Mutating a minibinder against a Phaeobacter DUF1937 protein

The target, a DUF1937 domain-containing protein from Phaeobacter: MLDLQTCALAFPGRPDWVWLRWYWGVTDLLRAGVMLDDVAVRERGRIACLATPYSDFPGGPVLAADYAAEWAGLLSGAGLLPLSPALSAFETGAASAEVGPVSRVAEVVVVPPIEGWRQSAEVWRAVCAGLGAMRPVYLLNGGA

The starting binder, 64 residues long: SSLKEHFRKMLEAMLEELSDEEAREELREMMRYLEEELDEEDEEGMMEHMERMREFAREHMEEL

Computed backbone of the complex, before any changes:
């Protein structure tokens, strides 16, 4: 018998945000269009996977890490405990950010509105890992 | 709590958003099939229905 989180099509191998919206958007787990303050109200004190682009970020790894550091500061200021796969990848010189270790300990996933986040493999994998573990995922509201 | 209940919620939510009558009719047929014909124990059938819903969403529904 198929299960909501283990069904093969619950998590397409490549980003499919239309599908994720409808498959997971009817649950209380996936929330889009929210502000960081709204997330903080619900999740203060929790370990957050900070899901940001890295390997395919158009501005390169230095700028990707800079955005990740900025948002880590914002999450921390809001009362979350951010862990950043992108910063870890940058500090170790990795070609891509490994989301698995952070996903195993994170209690929530936060996706800031960084350019290219919809196309990012790291963001997609972190979101899918969070939902597969039945963790809340927040897609922060951002300018177009 | 079942995958069929989840699919039902998805289809109902999509139906509430759509105004195109042809698309709405296709959704209603998917809902009828889900409730009347699809056996939850039939994993192949469940996966096929899910693929149909995914294709429908890609064609008719707006992105996040």
């Amino acid at each position: 018998m198929l299960d909501l989180q283990t069904c093969a099509l619950a998590f397409p191998g490549r980003p499919d945000w239309v599908w994720l919206r409808w498959y997971w958007g009817v649950t209380d787990l996936l929330r889009a269009g929210v502000m960081l303050d709204d997330v903080a109200v619900r999740e203060r004190g929790r370990i957050a996977c900070l899901a940001t682009p890295y390997s395919d970020f158009p501005g390169g790894p230095v700028l990707a890490a800079d955005y990740a550091a900025e948002w880590a500061g914002l999450l921390s200021g809001a009362g979350l405990l951010p862990l950043s796969p992108a910063l870890s990848a940058f500090e170790t010189g990795a070609a891509s950010a490994e989301v698995g270790p952070v996903s195993r300990v994170a209690e929530v996933v936060v996706v800031p509105p960084i350019e290219g986040w919809r196309q990012s493999a790291e963001v997609w994998r972190a979101v899918c890992a969070g939902l597969g573990a039945m963790r809340p995922v927040y897609l922060l509201n951002g300018g177009a | 709590s079942s995958l069929k209940e989840h699919f039902r919620k998805m289809l109902e939510a999509m139906l509430e958003e759509l105004s195109d009558e042809e698309a709405r009719e296709e959704l209603r047929e998917m809902m009828r099939y889900l409730e009347e014909e699809l056996d939850e124990e039939d994993e192949e059938g469940m996966m096929e229905h899910m693929e149909r819903m995914r294709e429908f969403a890609r064609e008719h529904m707006e992105e996040l």

The site centres on a target helix carrying the aromatic residues W19, W22 and Y23, with charged D16 and R21 nearby. The target's N-terminal loop adds hydrophobic surface at L2, L4, C7 and L9. The binder covers this region with its first and third helices, while its C-terminal tail lies near target W17, V18 and R118.

All structures and binding changes here are a model's predictions for each variant, not measurements. Each round mutates the running best and is compared with it.

Round 1. M46R and M47F, in the binder's third helix, are together predicted to impair binding. Binder M47 nestles against target L2, C7, A8 and L9, whereas phenylalanine keeps only L9, and R46 gives up a faint contact with target L2. A flexible methionine may follow this loop better than a rigid ring, though either mutation could be responsible.

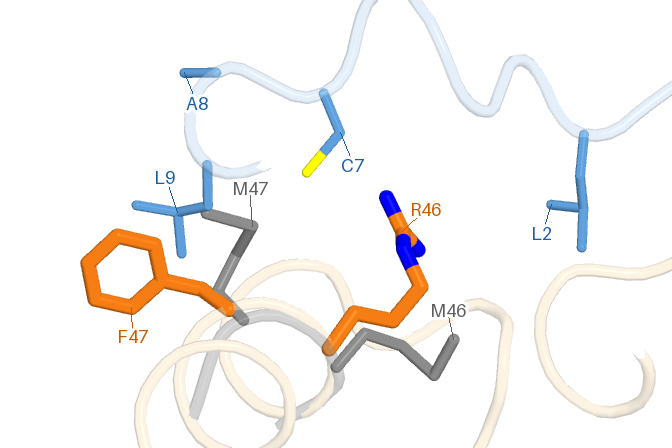
M46R and M47F beside target L2, C7, A8 and L9, with old side chains in gray, new ones in orange and target residues in blue. Here and below, any dashes link polar atoms that lie close in one sampled model; a bond that most other predictions lack is treated as absent in the text.

Round 2. R54K, further along the third helix, ranks lower. Arginine forms a salt bridge with target D16 and rests against P12 and W19, but lysine retains only W19. Both are positive, so arginine's longer reach and broad, flat tip probably matter more than charge alone.

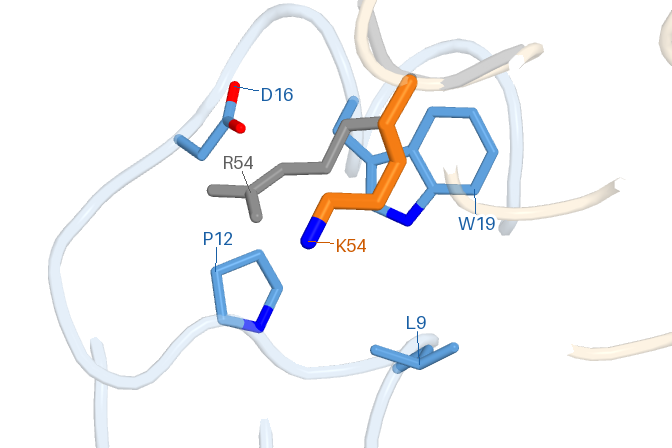
R54K with target L9, P12, D16 and W19.

Round 3. L3M in the first helix and R58H in the third are predicted to improve binding, and both join the running best. Position 3 trades target L2 for D3, L4 and C7. Where R58 only grazes target V18, histidine makes a hydrogen bond to target D16. Either gain is a plausible explanation, and the pair shares the credit.

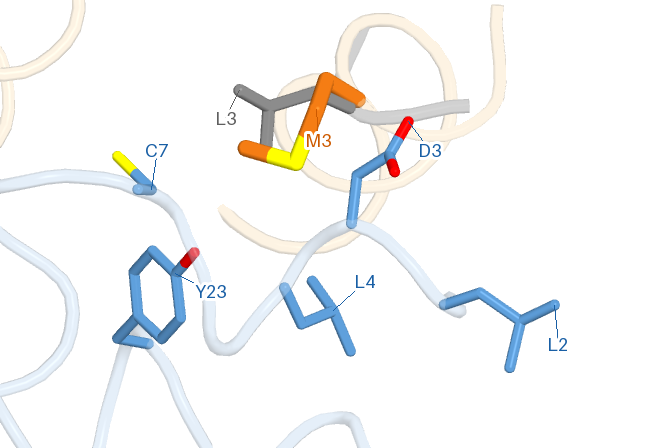
L3M among target L2, D3, L4, C7 and Y23.

Round 4. S2G near the N-terminus and M10I in the first helix rank far lower. Position 2 hardly meets the target in either form, but M10 sits among target W19, W22 and Y23. Isoleucine exchanges W19 for V26, and binder M50 also loses target C7 and W19. The shorter, branched side chain is the likelier culprit, although glycine could loosen the start of the helix.

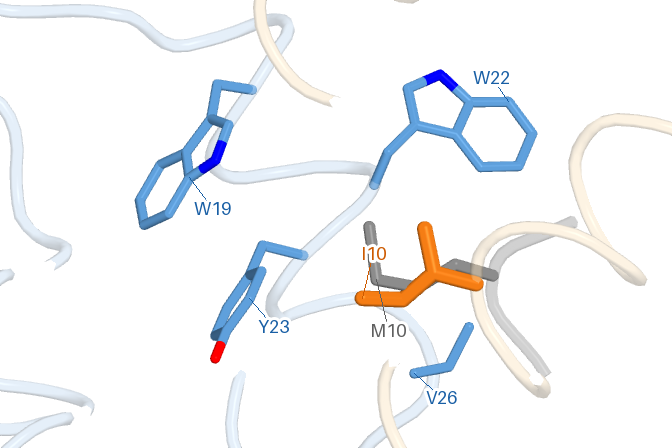
M10I against target W19, W22, Y23 and V26.

Round 5. H6Y, in the first helix, is expected to hurt binding badly. Tyrosine keeps histidine's packing with target L4 and Y23 and its hydrogen bond to the Y23 backbone, and adds V26 and T27. Elsewhere, however, binder K9 loses target V26 and binder M50 loses target C7 and W19. The larger ring seems to gain its contacts at the expense of the wider fit.

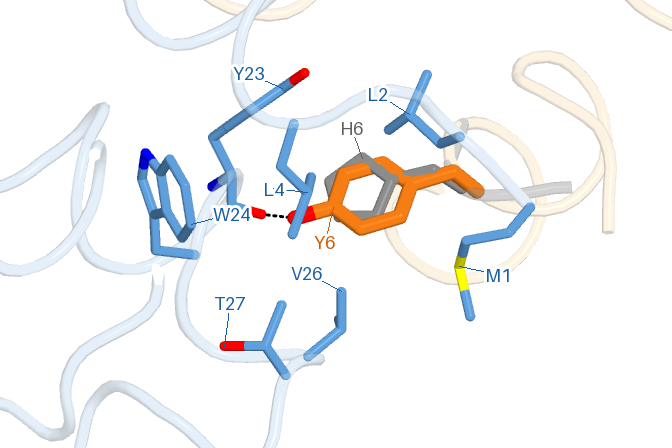
H6Y with nearby target residues, including L4, Y23, V26 and T27.

Round 6. K9Y, a turn further along, is predicted to impair binding. Lysine and tyrosine both lean on target V26, so the contacts do not explain why an aromatic ring fares worse than a flexible, charged chain.

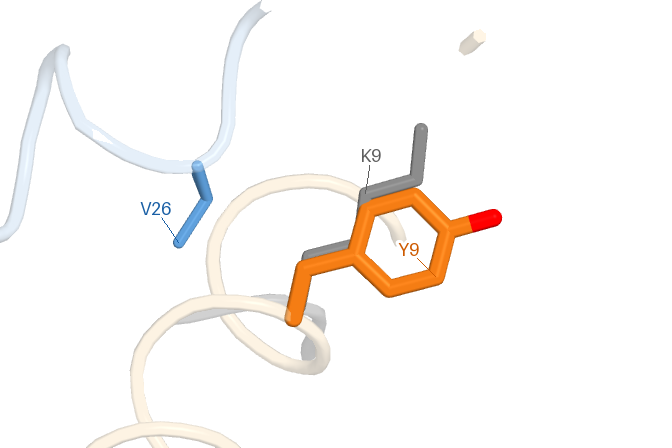
K9Y next to target V26.

Round 7. A13I in the first helix and A57E in the third rank far lower. The variant cannot be placed reliably on the target, so its contacts are unknown. Beforehand, A13 touches target W22 and A57 lies just within reach of target V18, W19 and W22. Forcing a charged glutamate into that hydrophobic space could be costly, but its effect is not isolated.

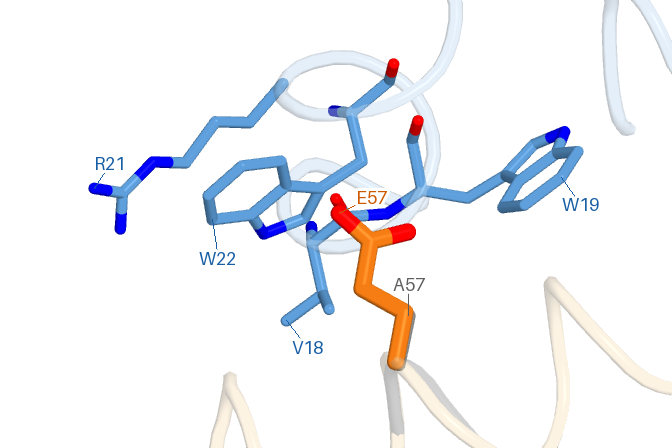
A57E laid onto the earlier design's pose, near target V18, W19, R21 and W22.

Round 8. M3F in the first helix and E62P in the tail are expected to hurt. Phenylalanine keeps target D3 and L4 but swaps C7 for L2. Position 62 loses its backbone hydrogen bond to target R21, and binder E63 slips off target W17. Proline's constrained backbone may distort the tail, though the new ring could contribute too.

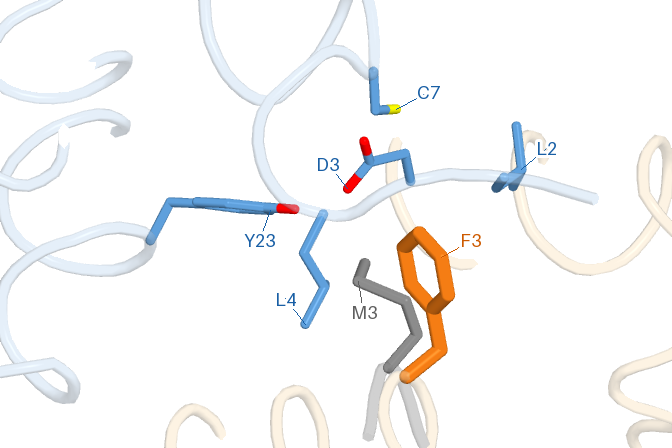
M3F among target L2, D3, L4, C7 and Y23.

Round 9. M50Y and R54W, both in the third helix, are predicted to impair binding severely. Y50 gains a hydrogen bond to target W19 but abandons C7 and L9. W54 lies against target P12 and W19 and cannot replace the salt bridge to D16. The added rings apparently fail to repay the lost loop packing and charge pairing.

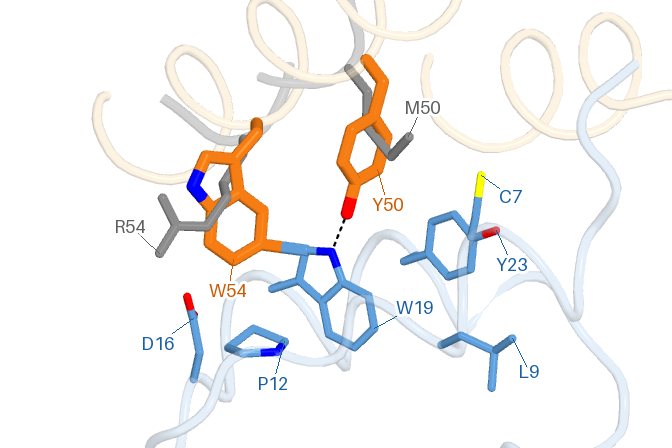
M50Y and R54W with target C7, L9, P12, D16, W19 and Y23.

Round 10. With A13Y in the first helix and M61T in the tail, the design ranks lower. Both positions stay on target W22, with tyrosine also reaching G25 and V26 and threonine adding a hydrogen bond to W22. Meanwhile binder M3, M50 and E63 lose target D3, C7 and W17, respectively. Those scattered losses may outweigh the local gains.

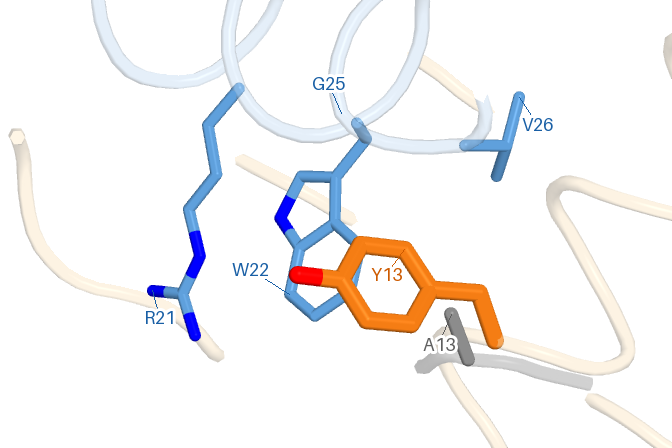
A13Y beside target R21, W22, G25 and V26.

Round 11. A13R in the first helix and E63D in the tail leave predicted binding about the same, and neither is kept. Arginine extends beyond target W22 to touch V26 and hydrogen bond with the G25 backbone. Aspartate holds target W17 and V18 while adding a backbone hydrogen bond to R21 and a salt bridge to R118. Polar contacts compete with water, which may be why these bring no net benefit.

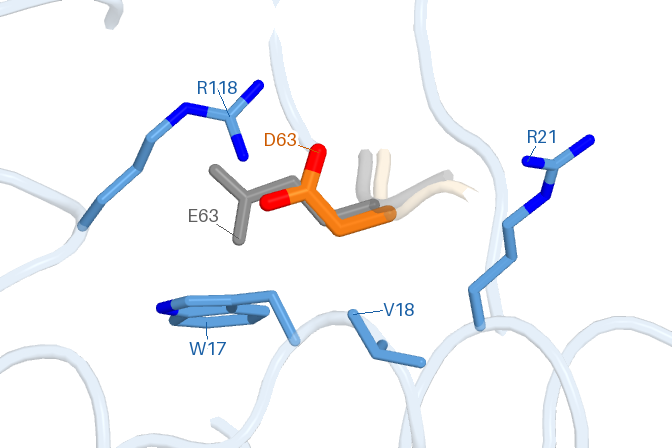
E63D with target W17, V18, R21 and R118.

Round 12. L64F, at the tip of the tail, is expected to help and is carried forward. Leucine touches target R21 and L139. Phenylalanine keeps those, along with the backbone hydrogen bond to R118, and also reaches target W17, L30 and A32. The ring appears to fill a hydrophobic patch that leucine covers only partly.

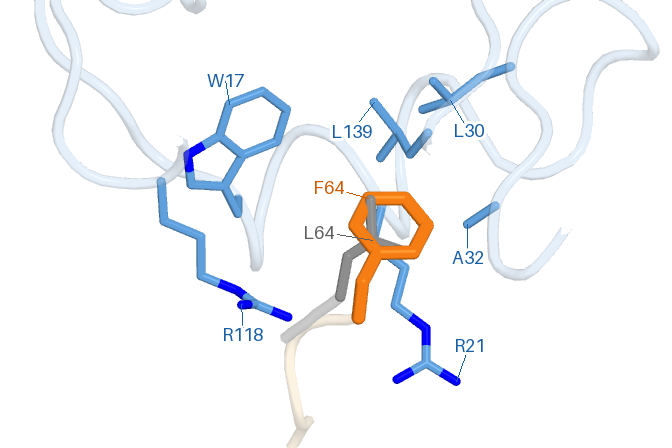
L64F among target W17, R21, L30, A32, R118 and L139.

Round 13. E62S, also in the tail, ranks about level and is not kept. The backbone hydrogen bonds to target R21 and W22 persist, and serine adds its own hydrogen bond to R21. That gain may simply offset the removal of a negative charge near the arginine.

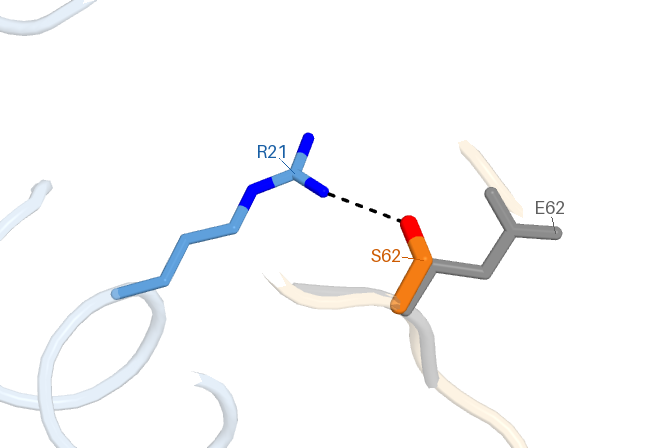
E62S next to target R21.

Round 14. M61W makes no appreciable difference to predicted binding, so methionine stays. Either side chain rests on target W22. Binder E62 loses its backbone hydrogen bonds to target R21 and W22, while binder R54 and E63 gain packing with target P12 and R118, respectively. These shifts may roughly cancel.

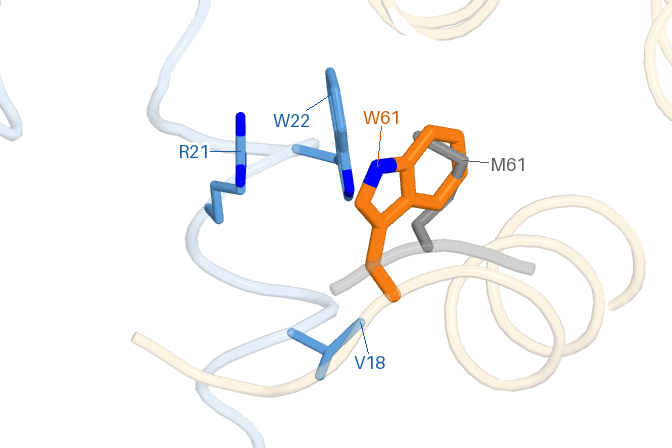
M61W beside target V18, R21 and W22.

Round 15. E62S and E63G together are predicted to improve binding, and both enter the running best. Serine again adds a hydrogen bond to target R21. Glycine keeps a backbone hydrogen bond to R21 but sheds glutamate's packing with target W17 and V18 and its salt bridge to R118. Since E62S alone is neutral, E63G makes the difference, at least alongside serine. The lost contacts do not explain this, but glycine's flexibility may let the tail settle with less strain.

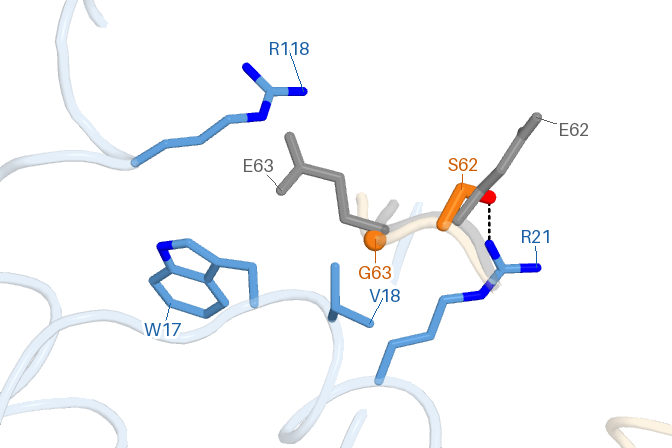
E62S and E63G with target W17, V18, R21 and R118.

Round 16. E48A, in the third helix, ranks about the same and is not retained. Neither glutamate nor alanine makes lasting contact with the target, consistent with a position outside the interface.

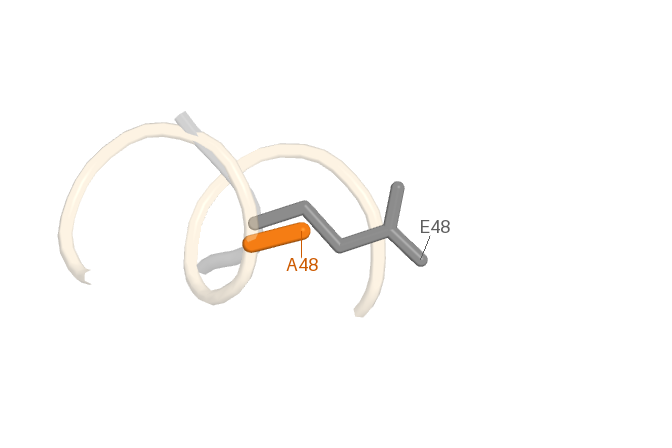
E48A, with no target residue close enough to be drawn.

Round 17. M10F, in the first helix, is expected to hurt binding greatly. The ring keeps target W22 and Y23 but loses W19, as isoleucine does in round 4. Binder E17 also loses its salt bridge to target R21, and binder E43 lets go of target M1. Slender, flexible methionine seems to fit between the aromatics in a way neither replacement can.

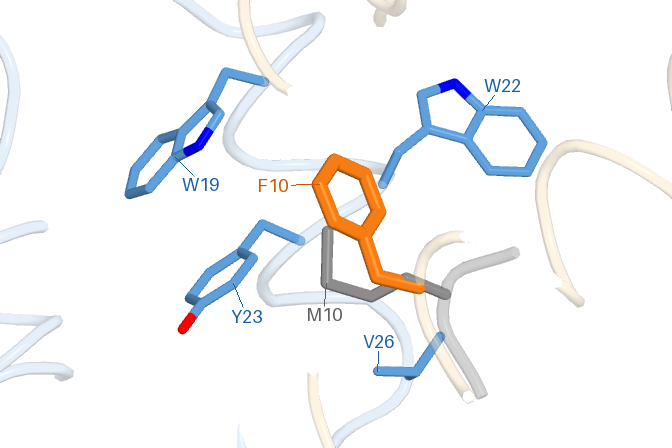
M10F against target W19, W22, Y23 and V26.

Round 18. E17W in the first helix and H58Y in the third rank far lower. Tyrosine reproduces histidine's contacts with target D16 and V18. Tryptophan touches target R21 but forfeits the salt bridge and the packing with W22. Binder M10 also loses target W19, and binder M47 loses target C7 and L9. This points toward E17W as the cause without proving it.

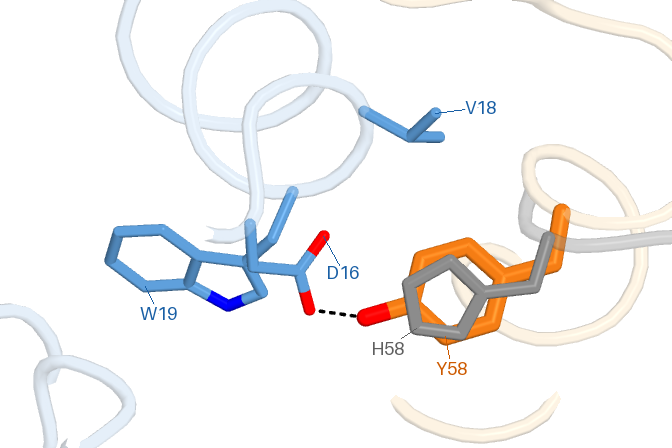
H58Y beside target D16, V18 and W19.

Round 19. M3L in the first helix and M46W in the third are predicted to impair binding. The restored leucine keeps target L2 and swaps D3 for L4, while tryptophan, like the methionine before it, only brushes target L2. Binder F7 gains target W19 and Y23, but binder H6 loses its packing with Y23 and binder E43 parts from target M1. Either mutation could drive this rearrangement.

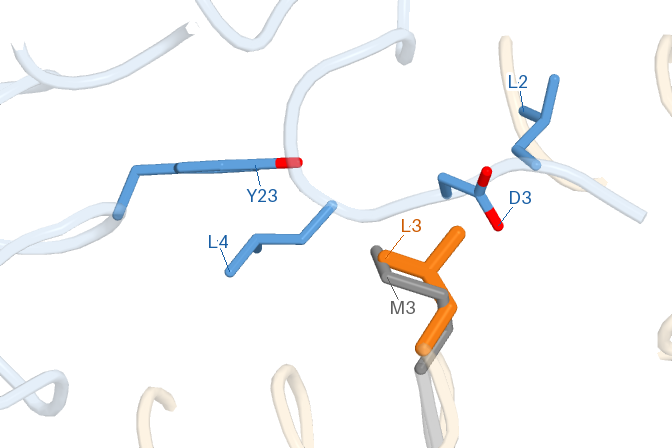
M3L near target L2, D3, L4 and Y23.

The best design overall comes from round 15. It carries L3M, R58H, E62S, E63G and L64F, ranks far higher than the start, and has a confidently predicted interface.

Its sequence: SSMKEHFRKMLEAMLEELSDEEAREELREMMRYLEEELDEEDEEGMMEHMERMREFAHEHMSGF

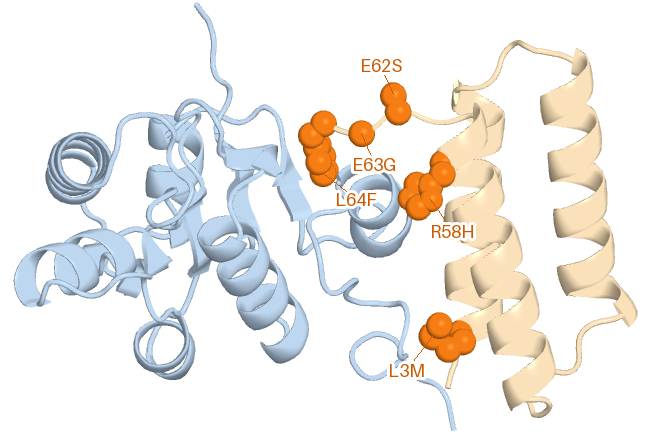
The final complex, with the target in pale blue, the binder in pale orange and side chains that differ from the start as orange spheres.

What does this target want from a binder? At the centre, the predictions favor flexible hydrophobic side chains. Binder M10, M14, M50 and M53 cover the target's W19, W22 and Y23 cluster, while binder M3, M47 and M50 meet its N-terminal loop. The case for methionine is clearest at position 10, and positions 14 and 53 are untested.

Around that core, the predictions favor keeping binder H6, K9 and R54, each of which outranks its one individually tested replacement, although R54's salt bridge is absent from the final model. Binder E17 paired with target R21, and binder H58 with target D16, also look useful, on the weaker evidence of paired mutations. The tail does best with small residues at 62 and 63, followed by a phenylalanine that reaches target W17, L30, A32 and L139.

The changes to avoid are larger rings at binder positions 6 and 10 and, less certainly, aromatics at 17, 47, 50 and 54, a charge at 57 or proline at 62. Extra contacts alone are a poor guide: added bulk is predicted to pay at the tip of the tail, where it reaches new surface while the rest of the interface stays in place.